Scientist: The target is a metalloregulator ArsR/SmtB family transcription factor from Pelagibacterium: MTEIGVIGANSVVSTQDRNSVIFTAISDPHRRAIVERLARNGPMTVGELSTPFAISAPAISRHLKVLEAAGVVRRTVDRQWRVCQLELAGLRQVRSWLETVLTAND

The starting binder is a nanobody: EVQLVESGGGLVQAGGSLRLFCAASGFTSDIIGMAWLRQAPGKRREWVALIRRSGQIWYADSVKDRFTISRDNAKNTVSLQMNSLKPEDTAIYFCARRDGGEYSLWGQGTQVTVSS

The predicted pose of the binder on its target:
Amino acid sequence: MTEIGVIGANSVVSTQDRNSVIFTAISDPHRRAIVERLARNGPMTVGELSTPFAISAPAISRHLKVLEAAGVVRRTVDRQWRVCQLELAGLRQVRSWLETVLTAND
Amino acid sequence: EVQLVESGGGLVQAGGSLRLFCAASGFTSDIIGMAWLRQAPGKRREWVALIRRSGQIWYADSVKDRFTISRDNAKNTVSLQMNSLKPEDTAIYFCARRDGGEYSLWGQGTQVTVSS
Repeated sequence: MTEIGVIGANSVVSTQDRNSVIFTAISDPHRRAIVERLARNGPMTVGELSTPFAISAPAISRHLKVLEAAGVVRRTVDRQWRVCQLELAGLRQVRSWLETVLTAND
Repeated sequence: EVQLVESGGGLVQAGGSLRLFCAASGFTSDIIGMAWLRQAPGKRREWVALIRRSGQIWYADSVKDRFTISRDNAKNTVSLQMNSLKPEDTAIYFCARRDGGEYSLWGQGTQVTVSS
């Protein structure tokens, strides 16, 4: 409940703009499942991430592109394979914002 | 049957070092992915370090630059050198086979306790 209508957000904080990008990227349950799997298992290839999801490999690839664009996932090259891993900085920034809200109400 | 057995755990003071070993029996000479994971009291098991079939090595952010995984394919062993240990490294440490990005064969675990 924070300041959708209140904001000078368009001029105030680039940090809040990044938070919106991060929240949008993880709003989808499949994208959250990908994030959780990477957190649990460490870096994984696209092929590894496609198994055993209930959705198709092309759909996984599209979700990964959204996560990469938001900076939640990054891809590196290991020889000829593309390996996905979490990029934690944005998630930690969102966590920091949440902690501010939660601490004010504790 | 194929088994993984961890060893080398124990009690160490903060700032100290410890080396864990994982011995595999029943494996062939095939190159496989291996990992170390840990589980602290009241927490989920989390990956710590992995070495992929390809030889690529990855570390969790919390242990990067302090822990080193190594693998000896000829002896079917994996080790984890842990330096600059902190109390938050206290956990049961497991080695596991990693295949297809998932963990399948697990050892029984070895306790590491870091005292302040």

Where do they meet?

Colleague: Around target N41, G42 and P43, nearby R37 and E48, and D78 and V83 on the strands. The binder uses CDR2, CDR3 and framework W47, numbered sequentially along its chain. Every structure and binding effect here is a computed prediction, not a laboratory measurement.

Scientist: Take the binder mutant I32→V with Y103→F. Keep or toss?

Colleague: Keep; predicted binding improves, making it the baseline. Position 32 in CDR1 has no steady target contact either way. In CDR3, F103 still lies against target N41 but lacks the hydroxyl to bond with its backbone, and binder G101 also loses a hydrogen bond to N41. These contacts don't explain the gain.

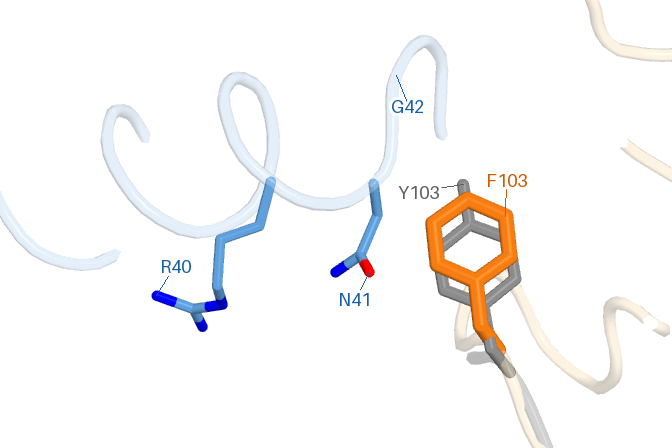
Y103→F beside target R40, N41 and G42, with the old side chain gray, the new one orange and target residues blue. In every panel, a dashed line is a polar contact in that particular model; the text counts only contacts that most of the models share.

Scientist: With G33→V, Q56→K and F103→Y, would the binder hold on more firmly?

Colleague: Yes, more firmly in the model, and this becomes the baseline. V33 in CDR1 grazes target E48. K56 in CDR2 rests against target D78 as glutamine did, now with a complementary charge. Y103 regains its backbone bond to target N41. Elsewhere, binder L50 meets target P43, W58 bonds to target Q85, and R98 forms a salt bridge with target E48, which loses its bond to binder G101. No single change can take the credit.

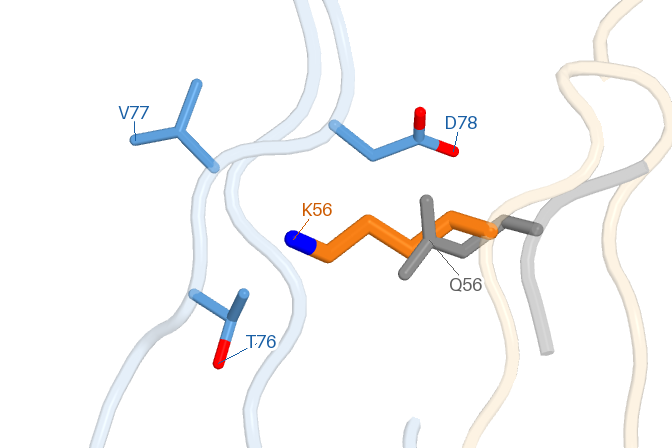
Q56→K beside target T76, V77 and D78.

Scientist: Does I31→L with G101→M enhance binding?

Colleague: No, it reduces predicted binding. Position 31 in CDR1 stays out of steady contact. G101 in CDR3 makes a backbone hydrogen bond to target R37; methionine bonds to target N41 instead and nestles against R37, M44, L49 and P52. Binder E102 loses its bond to N41. Added contact is no guarantee, and this loop may prefer glycine's flexibility.

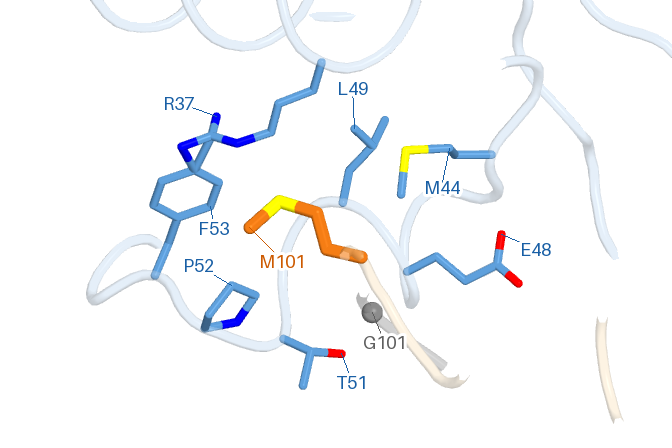
G101→M among target R37, M44, L49 and P52.

Scientist: Does G100→K with E102→D gain or lose affinity?

Colleague: Neither; predicted affinity is about the same, so the baseline stands. G100 brushes target E48, while lysine brushes target T51. The shorter D102 preserves glutamate's salt bridge to target R37 and hydrogen bond to N41, so little differs at the interface.

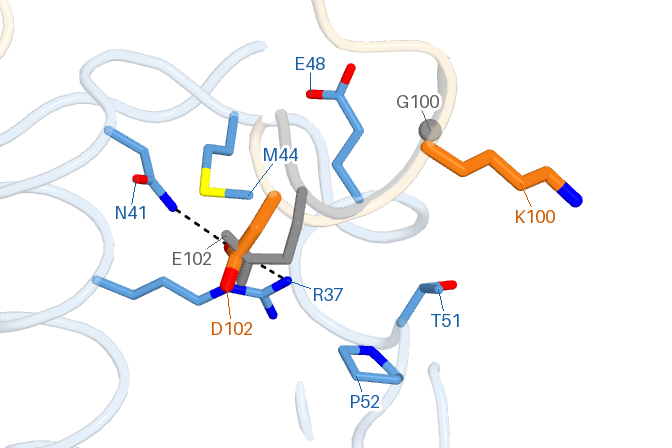
E102→D and G100→K near target R37, N41, E48 and T51.

Scientist: K56→S, W58→D and G100→D: keep or toss?

Colleague: Toss; predicted binding worsens sharply, and the binder sits differently. S56 no longer reaches target D78. W58 in CDR2 covers target P43 and V83 and bonds to Q85, whereas D58 pairs with target R40 and D100 with target R92 and R95. Those salt bridges belong to another pose and apparently cannot replace the original fit.

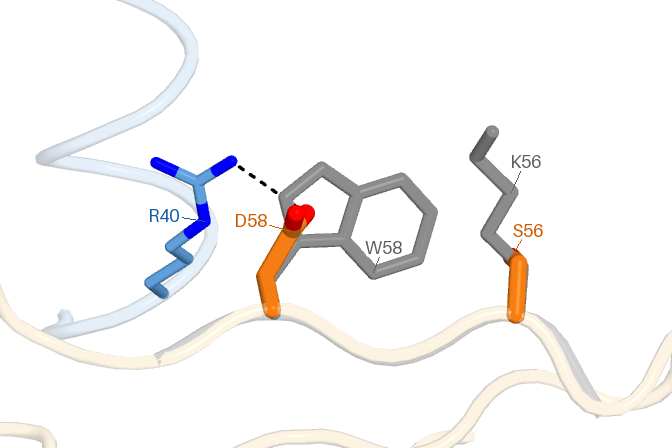
W58→D and K56→S near target R40, with the old binder overlaid on the new pose.

Scientist: Would S54→D with G100→I give a firmer hold?

Colleague: No, a much weaker one is predicted. S54 in CDR2 hydrogen-bonds to target D78 and touches R79. Aspartate puts a negative charge beside D78, which probably repels it. I100 only skims target G47, E48 and T51. Binder R52 also loses its salt bridge to target E48, and W58 and E102 lose their bonds to target Q85 and N41.

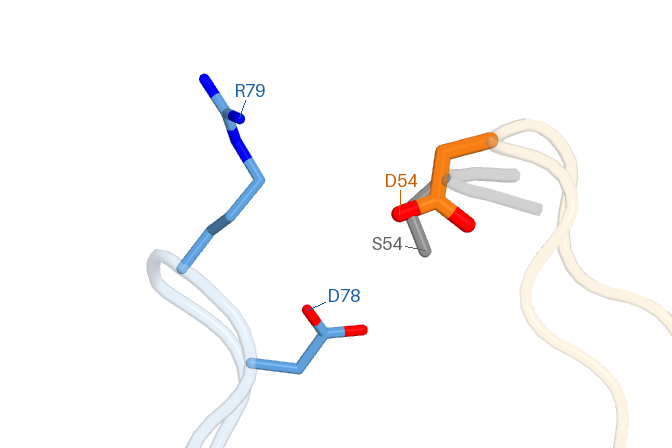
S54→D beside target D78 and R79.

Scientist: Does S54→W with R98→L enhance binding?

Colleague: No, modelled binding falls. W54 keeps a hydrogen bond to target D78 and spreads over D78, R79 and W81. But R98 in CDR3 bonds to the backbone of target N41 and P43 and pairs with E48, while leucine merely leans on E48. Binder R52 gains a bond to target P43, and E102 loses its bond to N41. Losing arginine's polar network is the likelier cost.

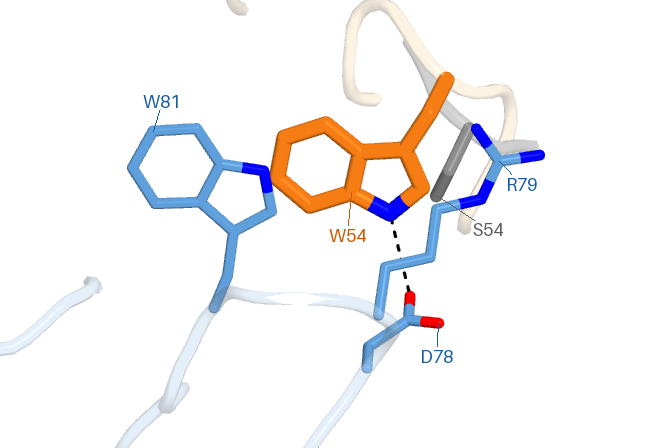
S54→W beside target D78, R79 and W81.

Scientist: What happens to affinity with L50→Y, W58→P and G100→F?

Colleague: It loses a great deal in the prediction, and no reliable pose emerges. In the baseline, L50 in CDR2 fits against target G42 and P43, with W58 also covering P43. Tyrosine may crowd that spot, and proline removes the broad ring and could distort the strand. The bulk of F100 may contribute too.

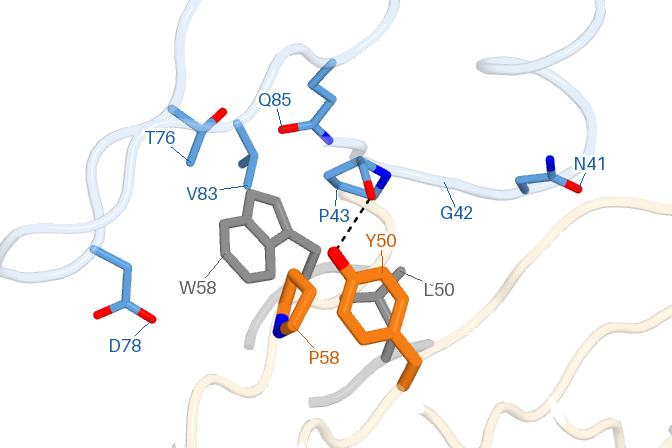
W58→P and L50→Y with target G42, P43, V83 and Q85.

Scientist: R98→T with G100→N: keep or toss?

Colleague: Toss; computed binding is far worse, with no trustworthy placement from which to read new contacts. Threonine is uncharged and probably too short to link target N41, P43 and E48 as arginine does. N100 may also restrict the loop.

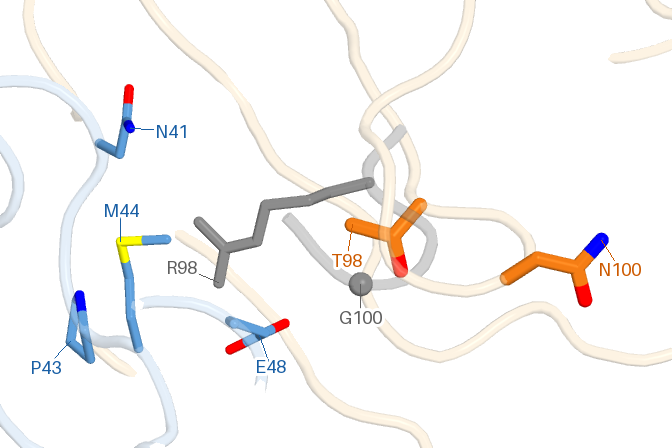
R98→T and G100→N overlaid on the baseline pose, near target N41, P43 and E48.

Scientist: Would R98→D with G100→I hold the target more firmly?

Colleague: No, far less firmly by prediction, and the pose is again uncertain. Aspartate would offer a negative charge to target E48 and no side-chain donors to the nearby backbone. Every replacement of R98 so far fares worse, though each comes with another change.

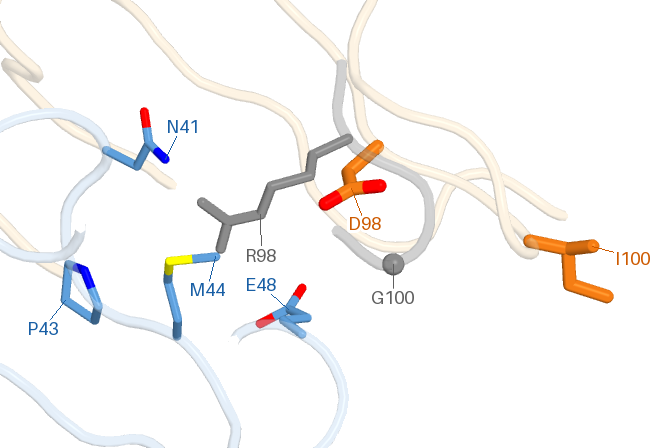
R98→D and G100→I overlaid on the baseline pose, near target N41, P43 and E48.

Scientist: Does R52→N with Y103→R enhance binding?

Colleague: No, it greatly reduces predicted binding, and the model cannot settle on a pose. R52 in CDR2 bridges two target acids, E48 and D78, and touches V83. Asparagine lacks both its charge and its reach. R103 meanwhile removes the ring that lies against target N41, so either change could matter.

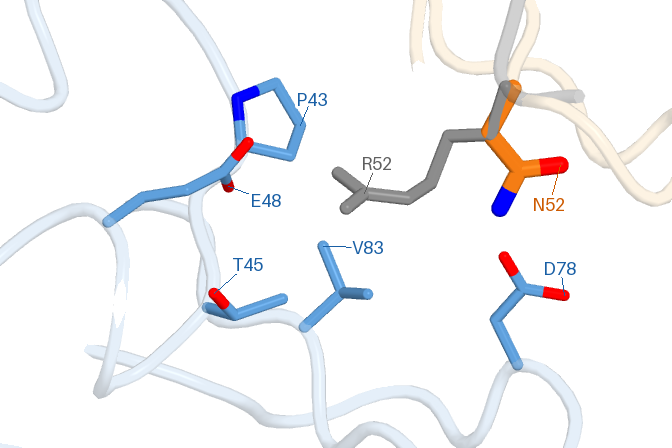
R52→N overlaid on the baseline pose, near target E48, D78 and V83.

Scientist: Is affinity gained or lost with R52→Y, G101→D and E102→R?

Colleague: Lost, according to the model. Y52 hydrogen-bonds to target E48 and the P43 backbone and contacts T45 and W81, but both salt bridges go. D101 pairs with target R37 and bonds to N41 and T51, while R102 gives up glutamate's contacts. Binder W58 touches target Q85 without bonding to it. Neutral contacts at 52 may be a poor substitute for a charge between two acids.

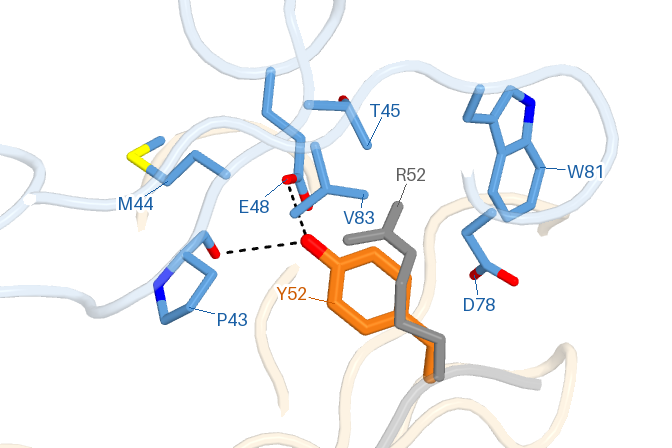
R52→Y among target P43, T45, E48, D78 and W81.

Scientist: G100→N, G101→R and Y103→S: keep or toss?

Colleague: Toss; expected binding drops steeply, without a dependable pose. Both CDR3 glycines go, possibly limiting the loop's shape. R101 could bring positive charge near target R37, and S103 has no ring to lay against target N41. These effects can't be separated.

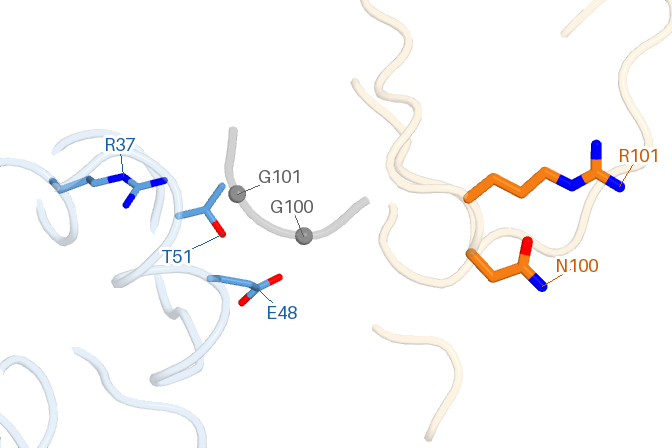
G101→R and G100→N overlaid on the baseline pose, near target R37, E48 and T51.

Scientist: With G101→I and E102→G, would the grip be firmer?

Colleague: No, the predicted grip is weaker. I101 loses the backbone bond to target R37 and only grazes T51. G102 retains neither the salt bridge to R37 nor the bond to target N41. Either could contribute, though the result fits a preference for glycine at 101.

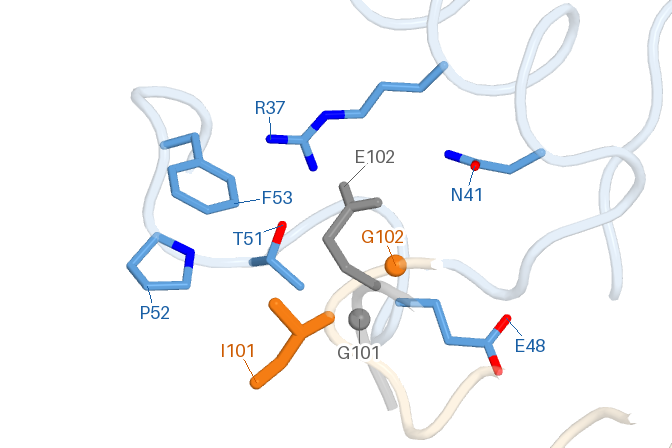
G101→I and E102→G near target R37, N41 and T51.

Scientist: Does E102→I with Y103→S enhance binding?

Colleague: No, it reduces computed binding substantially, and the pose shifts. I102 trades its polar bonds for light contact with target R40 and N41, while S103 still touches N41 and bonds to it through its own backbone. Binder L50 leaves target G42, S54 and K56 leave target D78, and K56 meets target W81. In the framework, D61 pairs with target R74, but R44 approaches the like-charged target R92. The ring at 103 may help hold the binder in register.

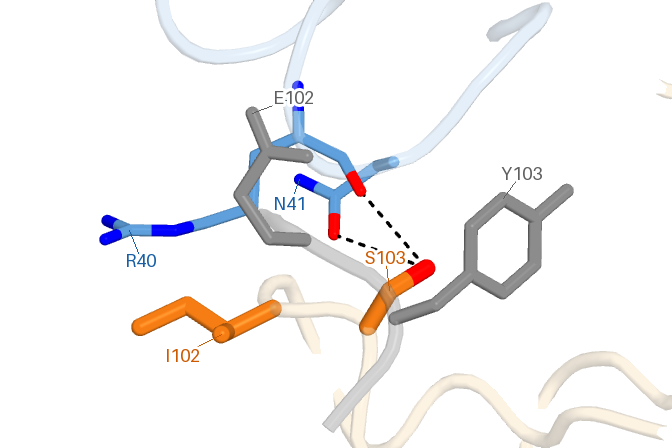
E102→I and Y103→S near target R40 and N41, with the old binder overlaid on the new pose.

Scientist: Does I31→T with E102→R gain or lose affinity?

Colleague: It gains predicted affinity and becomes the baseline. Neither isoleucine nor threonine at 31 contacts the target steadily, and R102 abandons glutamate's links to target R37 and N41 without making steady new ones. The contacts don't explain the improvement. They do suggest that this salt bridge is dispensable, pointing to positions 52 and 101 for the loss in the earlier R102 mutant.

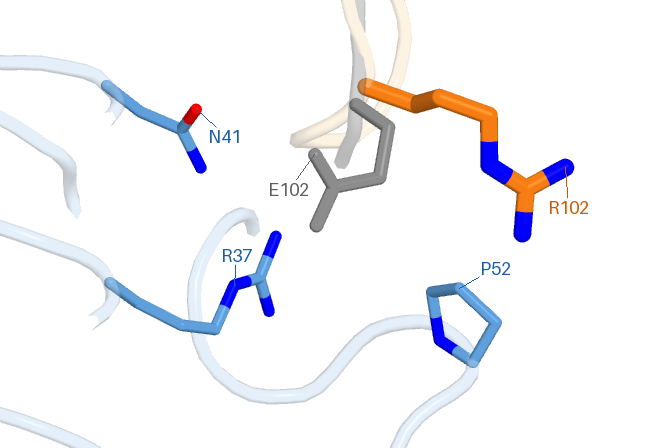
E102→R near target R37, N41 and P52.

Scientist: L50→H, W58→Y and Y103→F: keep or toss?

Colleague: Toss; predicted binding is far worse. H50 keeps target P43 but loses G42. Y58 keeps target P43 and V83, but loses tryptophan's contact with T76 and hydrogen bond to Q85. F103 stays against target N41 without the backbone bond. Since F103 appears in an earlier improvement, the CDR2 changes are the likelier cause.

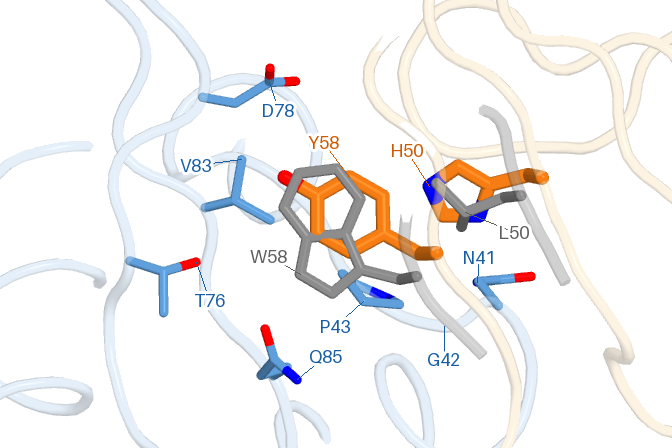
W58→Y and L50→H with target G42, P43, T76, V83 and Q85.

Scientist: Which design comes out best overall?

Colleague: The one carrying I31→T, I32→V, G33→V, Q56→K and E102→R. It is predicted to bind far better than the start, with moderate confidence in the interface. Its sequence is: EVQLVESGGGLVQAGGSLRLFCAASGFTSDTVVMAWLRQAPGKRREWVALIRRSGKIWYADSVKDRFTISRDNAKNTVSLQMNSLKPEDTAIYFCARRDGGRYSLWGQGTQVTVSS

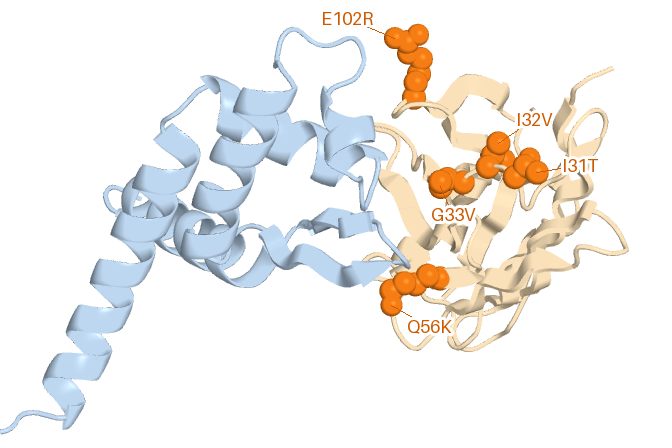
The whole final complex, target pale blue and binder pale orange, with side chains that differ from the start as orange spheres.

Scientist: So what does this target want from a binder?

Colleague: The predictions favor long, positive side chains facing its acids: binder R52 between target E48 and D78, and R98 linking E48 to the backbone of N41 and P43. Target D78 also suits a hydrogen-bonding residue at binder 54, with K56 alongside.

They favor covering the target's N41 to P43 stretch with binder W47, L50, W58 and an aromatic ring at 103. Tryptophan at 58 also reaches target T76, V83 and Q85. Glycines at binder 100 and 101 allow backbone bonds to target T51 and R37, although 100 tolerates lysine in one mutant. Position 102 needs no salt bridge.

Because the changes come in groups, these preferences are inferences. The predictions argue against acids facing target E48 or D78, replacing R52 or R98, shrinking W58, adding bulk at 101, or dropping the ring at 103.